# Fitting an antibody to a MerR-type helix-turn-helix protein

An arginine projecting from a helix, with glutamates nearby, was the most distinctive residue of this site, which extended across a hydrophobic patch to two phenylalanines near the N-terminus. The target was an HTH MerR-type domain-containing protein from Actinomycetota, and the binder was an antibody Fv.

Target sequence: MPFFDDKMRPVFMISVAAELAEMHPQTLRMYERRGLIRPQRSSKSTRLYSLDDVERLRRIQQLVTECGLNLAGVERVLQMEQEVAALQRRLDELQADMTRLATRAQEELEAVHRSYRKELVPFGSPGEVILVARQRRGRR

Starting design: VH: QVQLQESGPGLVKPSQTLSLTCSFSGFSFTKPSDAIGWIRQPSGKGLEWLAHITSSDRKRYNPSLKSRLTISKDTSKNQVSLKITSVTAADTAVYFCARMYDIVRVFDSWGQGTLVTVSS VL: DIQMTQSTSSLSASVGDRVTITCRASQSVNNLLNWYQQKPGKAVKLLIYWASYLESGVPSRFSGSGSGTDYTLTISSLQQEDFATYFCQQGLYRPATFGQGTKLEIK

Binding was never measured; every structure and outcome here came from computational prediction. The prefixes H: and L: mark the antibody's heavy and light chains, and unprefixed residues belong to the target. Numbering is sequential along each chain.

## The heavy-chain loops around Glu55 and Arg58

Lysine in place of H:Pro32, with phenylalanine in place of H:Asp108, ranked about the same as the starting design. The proline had only grazed Glu55, and the lysine brought a positive charge near Arg59. Position H:108 traded contact with Met1 for Phe3. Aromatic packing may have offset repulsion, or neither mattered much. The starting design remained the parent sequence.

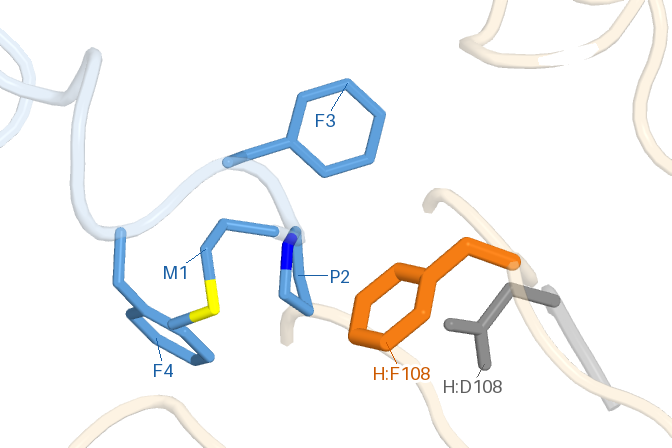
Phenylalanine in place of H:Asp108 near Met1 and Phe3, with the old side chain gray, the new one orange and target residues blue. These views use one predicted model apiece and draw its polar contacts as dashes; the description keeps to bonds found in a majority of the models.

Histidine in place of H:Tyr101 and proline in place of H:Val106 left predicted binding essentially unchanged, and neither was kept. Histidine preserved the tyrosine's hydrogen bond to Glu55 and its packing against Phe4 and Leu51, but lost Phe3. Proline touched Phe3, as valine had, and added Phe4, so CDR-H3 covered much the same surface.

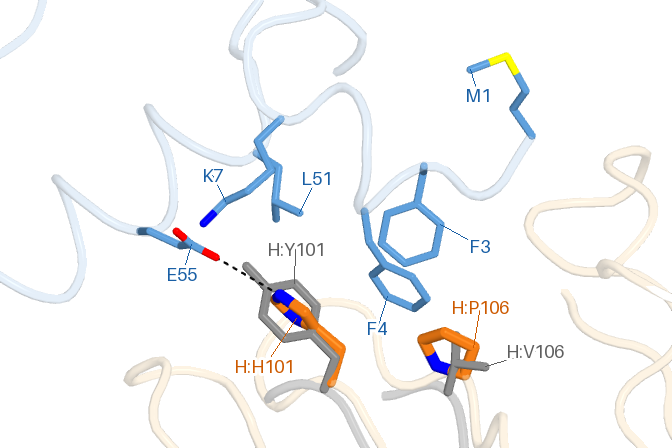
Histidine in place of H:Tyr101 and proline in place of H:Val106, with Phe3, Phe4, Leu51 and Glu55.

The mutant with tyrosine in place of H:Ser33 and leucine in place of H:Tyr101 ranked worse. Both original residues had hydrogen-bonded to Glu55. The new tyrosine merely rested against it, while leucine, which has no polar group, lay against Met1 and Phe4. Depriving the carboxylate of its partners was a plausible cost.

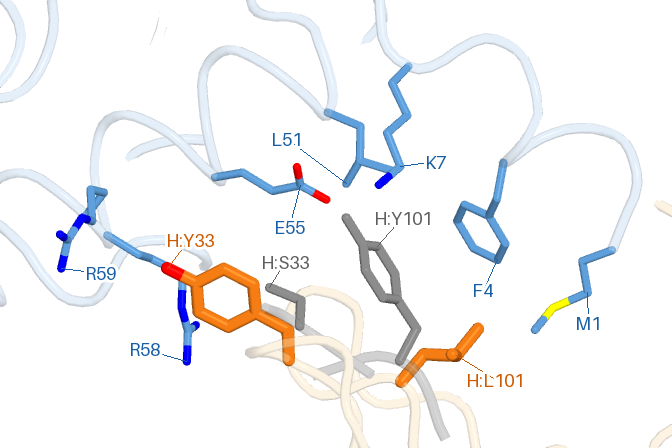
Leucine in place of H:Tyr101 and tyrosine in place of H:Ser33, with Met1, Phe4, Leu51 and Glu55.

Threonine in place of H:Asp102, together with arginine in place of H:Ile103, was predicted to diminish binding. The aspartate's salt bridge to Arg58 gave way to a backbone hydrogen bond. Isoleucine had nestled among Leu20, Val54, Glu55 and Arg58, whereas arginine touched Leu51 and paired with Asp52. That new salt bridge apparently did not repay the losses.

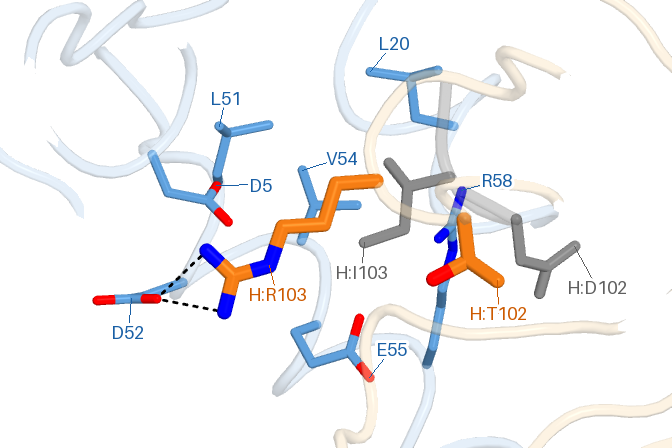
Arginine in place of H:Ile103 and threonine in place of H:Asp102, with Leu51, Asp52, Val54 and Arg58.

With serine in place of H:Arg60 and aspartate in place of H:Ile103, the design ranked far worse. No reliable bound arrangement emerged, so the new contacts were unknown. Judging from the parent sequence, the swaps removed a salt bridge to Glu22 and put a carboxylate into a partly hydrophobic spot beside the acidic Glu55.

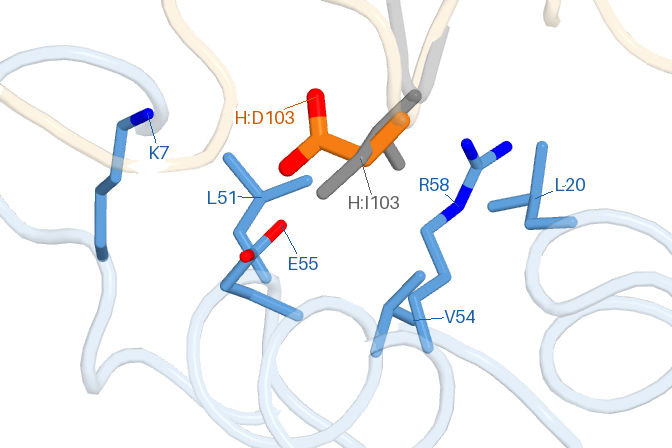
Aspartate in place of H:Ile103, with Leu20, Val54, Glu55 and Arg58.

## The surface around Leu20 and Glu22

Serine in place of L:Leu92 and lysine in place of L:Arg94 made the modelled interaction much weaker. Leucine had covered Glu19 and Leu20, and arginine had formed a salt bridge with Glu22. Both replacements hardly reached the target. Lysine kept the charge but not the bridge, suggesting that arginine's reach and broad guanidinium group mattered, although the lost leucine packing could also have been responsible.

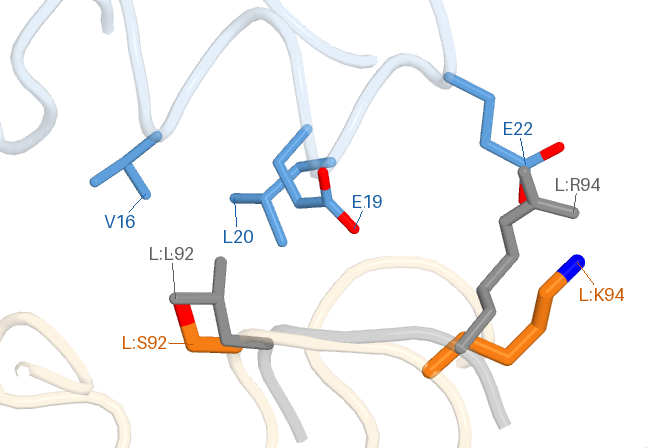
Lysine in place of L:Arg94 and serine in place of L:Leu92, with Glu19, Leu20 and Glu22.

A mutant carrying tryptophan in place of H:Ile103 and tyrosine in place of L:Leu32 was expected to be a far weaker binder. It could not be placed on the target with confidence. Both original side chains had touched Leu20, so two large rings may have crowded the same space.

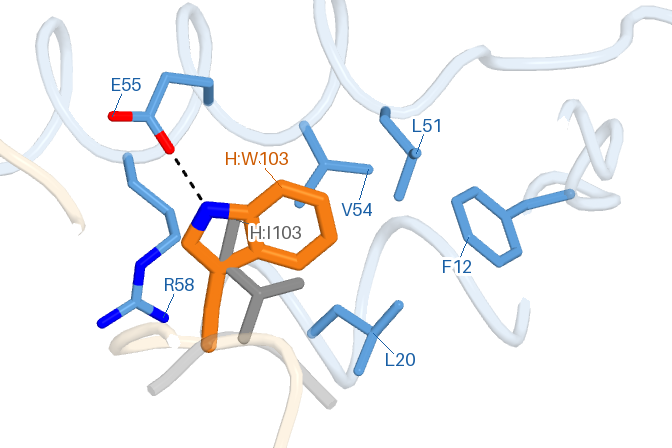
Tryptophan in place of H:Ile103, with Phe12, Leu20, Val54 and Arg58.

## The flanks and centre of the interface

Threonine in place of H:Arg58, with serine in place of L:Tyr49, was predicted to boost binding, and this mutant became the parent sequence. The antibody's arginine had paired with Glu22 but also pressed against the target's own Arg58; threonine made no lasting contact. The framework tyrosine had leaned on Phe3, which serine only brushed. Meanwhile, H:Tyr101 gained contact with Met1 and a hydrogen bond to Lys7.

Less repulsion or more room for the target's N-terminus could have helped. The swaps were not tested separately, however, and H:Arg60 now sat close to Arg58, so any charge relief was partial.

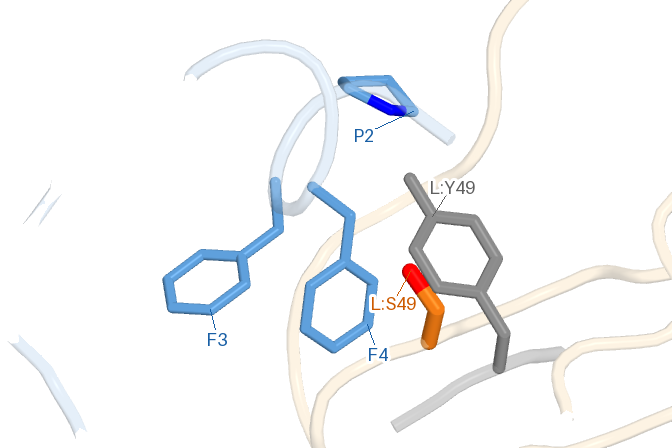
Serine in place of L:Tyr49, with Pro2, Phe3 and Phe4.

With valine in place of H:Ile103 and phenylalanine in place of L:Leu32, the modelled interaction got stronger, and both swaps joined the parent sequence. Valine, one carbon smaller, kept the contacts that isoleucine had by then made with Leu51, Val54, Glu55 and Arg58. Phenylalanine retained leucine's contacts with Phe12 and Leu20 and exchanged Phe4 for Val16. H:Ser33 also gained hydrogen bonds to Glu55 and Arg58. Shrinking one hydrophobic residue while enlarging the other may have seated the antibody more closely against the helices.

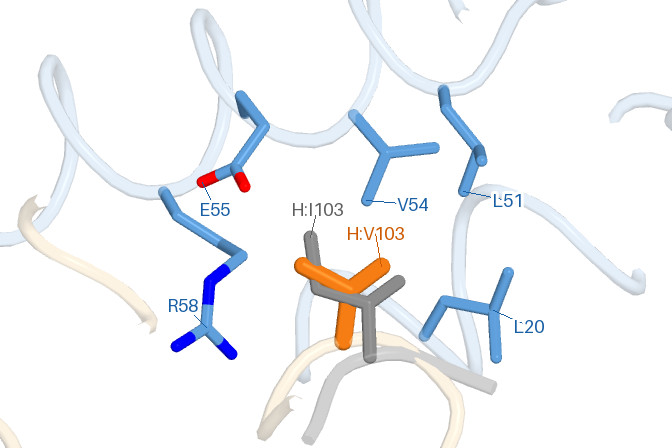
Valine in place of H:Ile103, with Leu51, Val54, Glu55 and Arg58.

Arginine in place of H:Ser33 and glutamate in place of H:Arg105 ranked far worse than this new parent sequence. The incoming arginine gave up serine's hydrogen bonds for a salt bridge to Glu55 and spread across Phe4 and Leu51. H:Tyr101 lost Met1 and Lys7, suggesting that the longer side chain disturbed its neighbours. Position H:105 went from skimming Leu20 to having no stable contact, though its charge reversal could still have contributed.

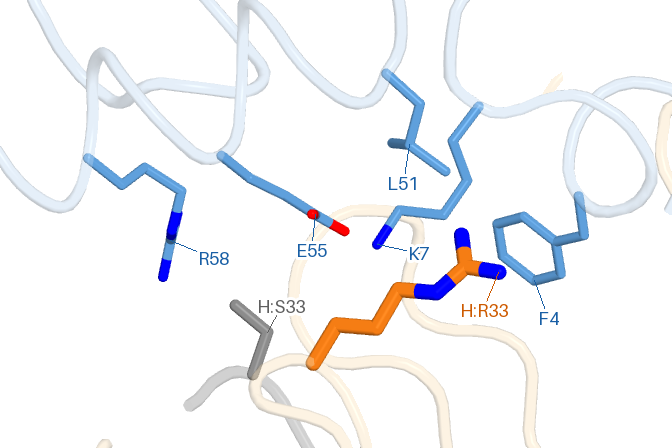
Arginine in place of H:Ser33, with Phe4, Lys7, Leu51 and Glu55.

## CDR-H3, CDR-L2 and the target's phenylalanines

Methionine in place of H:Val104, with leucine in place of L:Trp50, was predicted to diminish binding. Methionine kept valine's contact with Phe4 and added Leu51. Tryptophan had spanned Phe3, Phe4 and Phe12, whereas leucine reached only Phe4 and Pro10, and nearby L:Tyr53 lost Pro2 and Phe3. Reduced aromatic packing seemed the likelier cause.

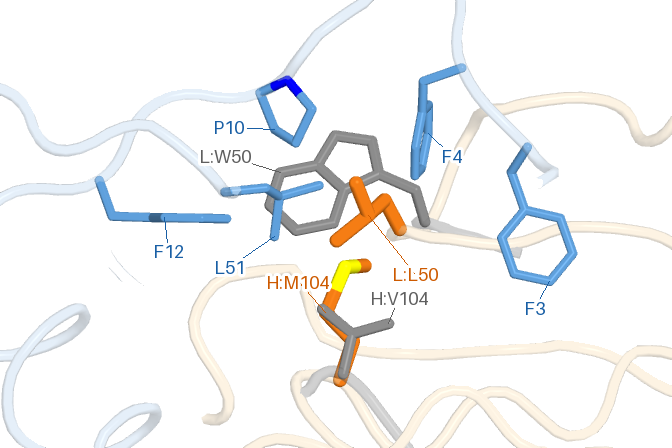
Leucine in place of L:Trp50 and methionine in place of H:Val104, with Phe3, Phe4, Pro10, Phe12 and Leu51.

Isoleucine in place of H:Val103 and phenylalanine in place of H:Val106 gave a weaker modelled interaction. The restored isoleucine missed Val54, which valine had touched, while phenylalanine kept Met1 and added Phe4. H:Ser33 lost its hydrogen bonds to Glu55 and Arg58, perhaps because extra bulk in CDR-H3 nudged the helix away.

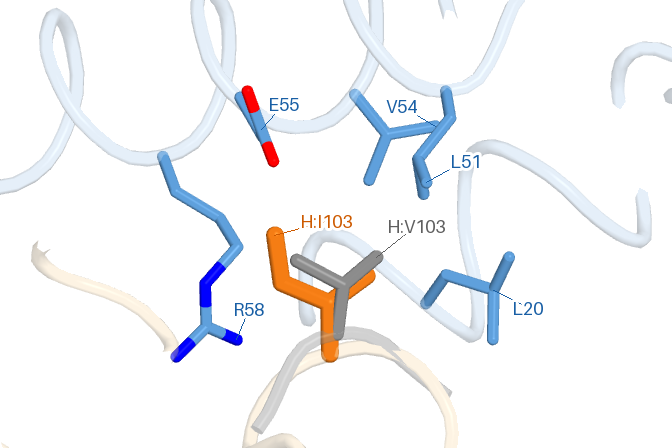
Isoleucine in place of H:Val103, with Leu51, Val54, Glu55 and Arg58.

The mutant with serine in place of L:Trp50 and tryptophan in place of L:Tyr93 was expected to be a much weaker binder. Serine touched Pro2 and none of the phenylalanines that the indole had covered. At L:93, either ring lay against Glu19, so the contacts pointed mainly to L:50. Hydrogen bonds from the heavy chain to Lys7 and Arg58 also disappeared.

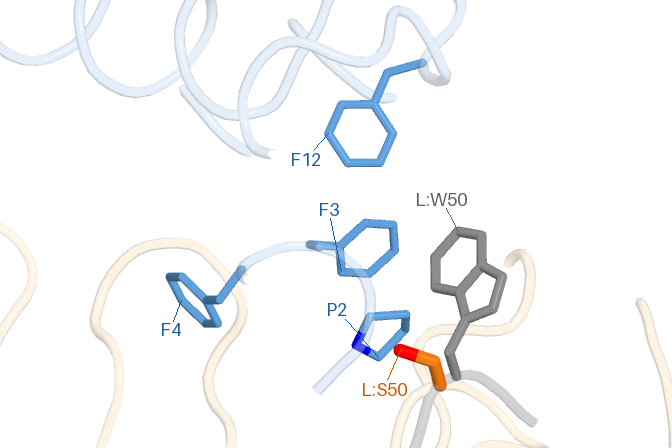
Serine in place of L:Trp50, with Pro2, Phe3, Phe4 and Phe12.

## The light chain at the N-terminus and the acidic edge

Methionine in place of L:Ser49, with asparagine in place of L:Tyr93, ranked far worse. Serine had only grazed Met1 and Pro2, and tyrosine had rested on Glu19. The mutant yielded no dependable complex, so its contacts could not explain the result. Size at L:49 was not an obvious answer either, since the starting design had accommodated tyrosine there.

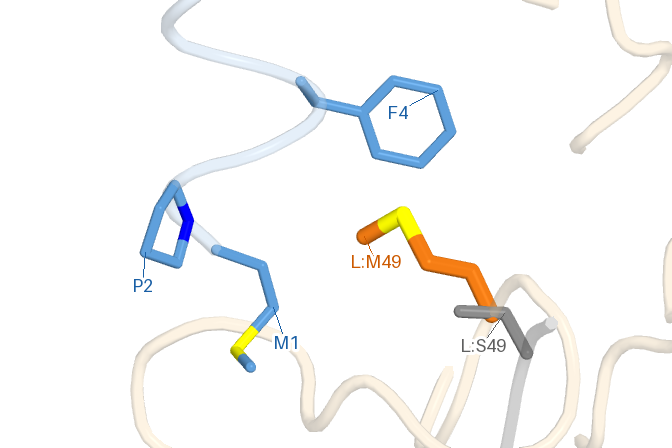
Methionine in place of L:Ser49, with Met1, Pro2 and Phe4.

Phenylalanine in place of L:Glu55 and histidine in place of L:Arg94 were predicted to diminish binding sharply. The antibody's glutamate had hydrogen-bonded to the backbone of Met1, while phenylalanine found no steady partner. Histidine, shorter and mostly neutral, still touched Glu22 but formed no salt bridge. The antibody shifted on the target, plausibly because two polar anchors went at once.

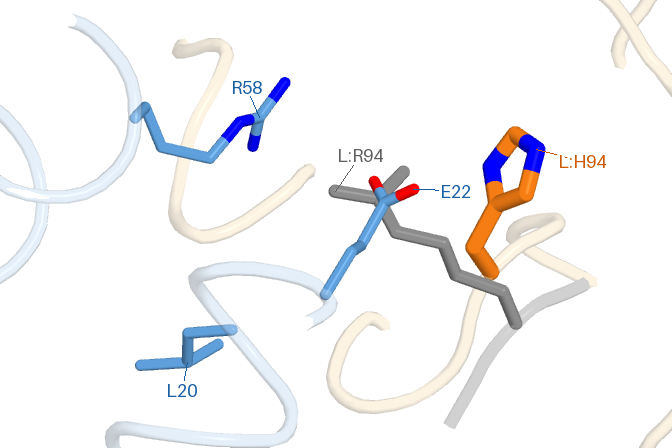
Histidine in place of L:Arg94, with Leu20, Glu22 and Arg58.

With phenylalanine in place of L:Trp50 and lysine in place of L:Tyr53, the modelled interaction got much weaker. The smaller ring held Phe3 but lost Phe4 and Phe12. Lysine kept tyrosine's contact with Pro2, lost Phe3 and formed a salt bridge with Asp5. The added charge pair appeared to be a poor exchange for broad aromatic coverage.

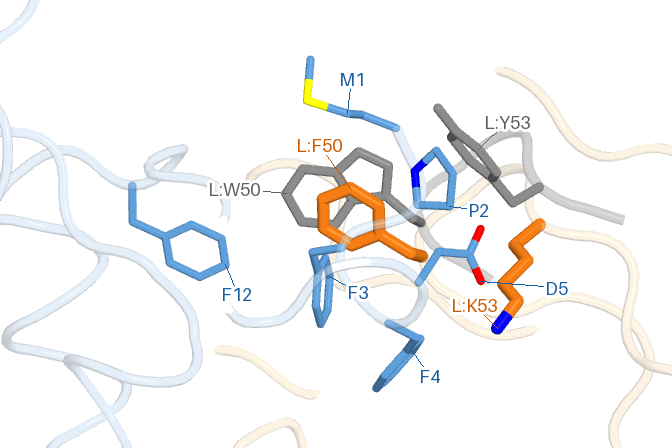
Phenylalanine in place of L:Trp50 and lysine in place of L:Tyr53, with Pro2, Phe3, Phe4, Asp5 and Phe12.

## The whole interface

The best design carried threonine in place of H:Arg58, valine in place of H:Ile103, phenylalanine in place of L:Leu32 and serine in place of L:Tyr49. It ranked better than the start, and its interface was predicted with confidence.

Final design: VH: QVQLQESGPGLVKPSQTLSLTCSFSGFSFTKPSDAIGWIRQPSGKGLEWLAHITSSDTKRYNPSLKSRLTISKDTSKNQVSLKITSVTAADTAVYFCARMYDVVRVFDSWGQGTLVTVSS VL: DIQMTQSTSSLSASVGDRVTITCRASQSVNNFLNWYQQKPGKAVKLLISWASYLESGVPSRFSGSGSGTDYTLTISSLQQEDFATYFCQQGLYRPATFGQGTKLEIK

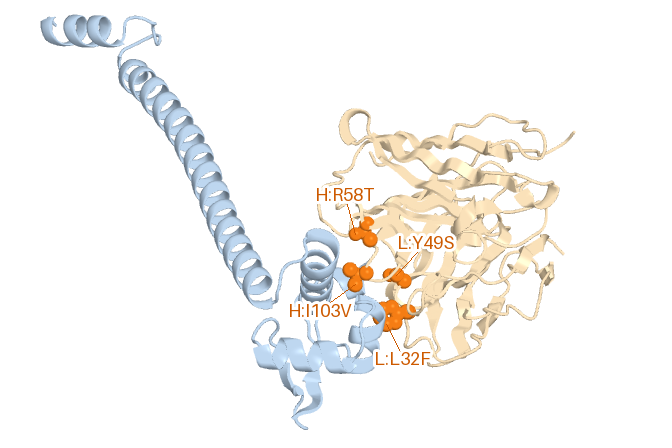
The final complex, with the target pale blue, the antibody pale orange and side chains that differ from the start as orange spheres.

Because the swaps came in pairs, preferences at single positions remained inferences. On the hydrophobic surface, the predictions favored a compact valine at H:103 against Leu51 and Val54, together with phenylalanine at L:32 over Phe12, Val16 and Leu20. They also favored tryptophan at L:50 across the target's phenylalanines, supported by L:Tyr53, and leucine at L:92 against Glu19 and Leu20.

Among polar contacts, they favored a small hydroxyl side chain at H:33 and a hydrogen-bonding ring at H:101 for Glu55, aspartate at H:102 for Arg58, arginines at H:60 and L:94 for Glu22, and glutamate at L:55 for the Met1 backbone. Small polar residues were preferred as a pair at H:58 and L:49. The predictions argued against charge or bulk at H:103, large residues at H:33, and shorter side chains at L:50 or L:94, and no mutant that traded these features for a new salt bridge ranked better.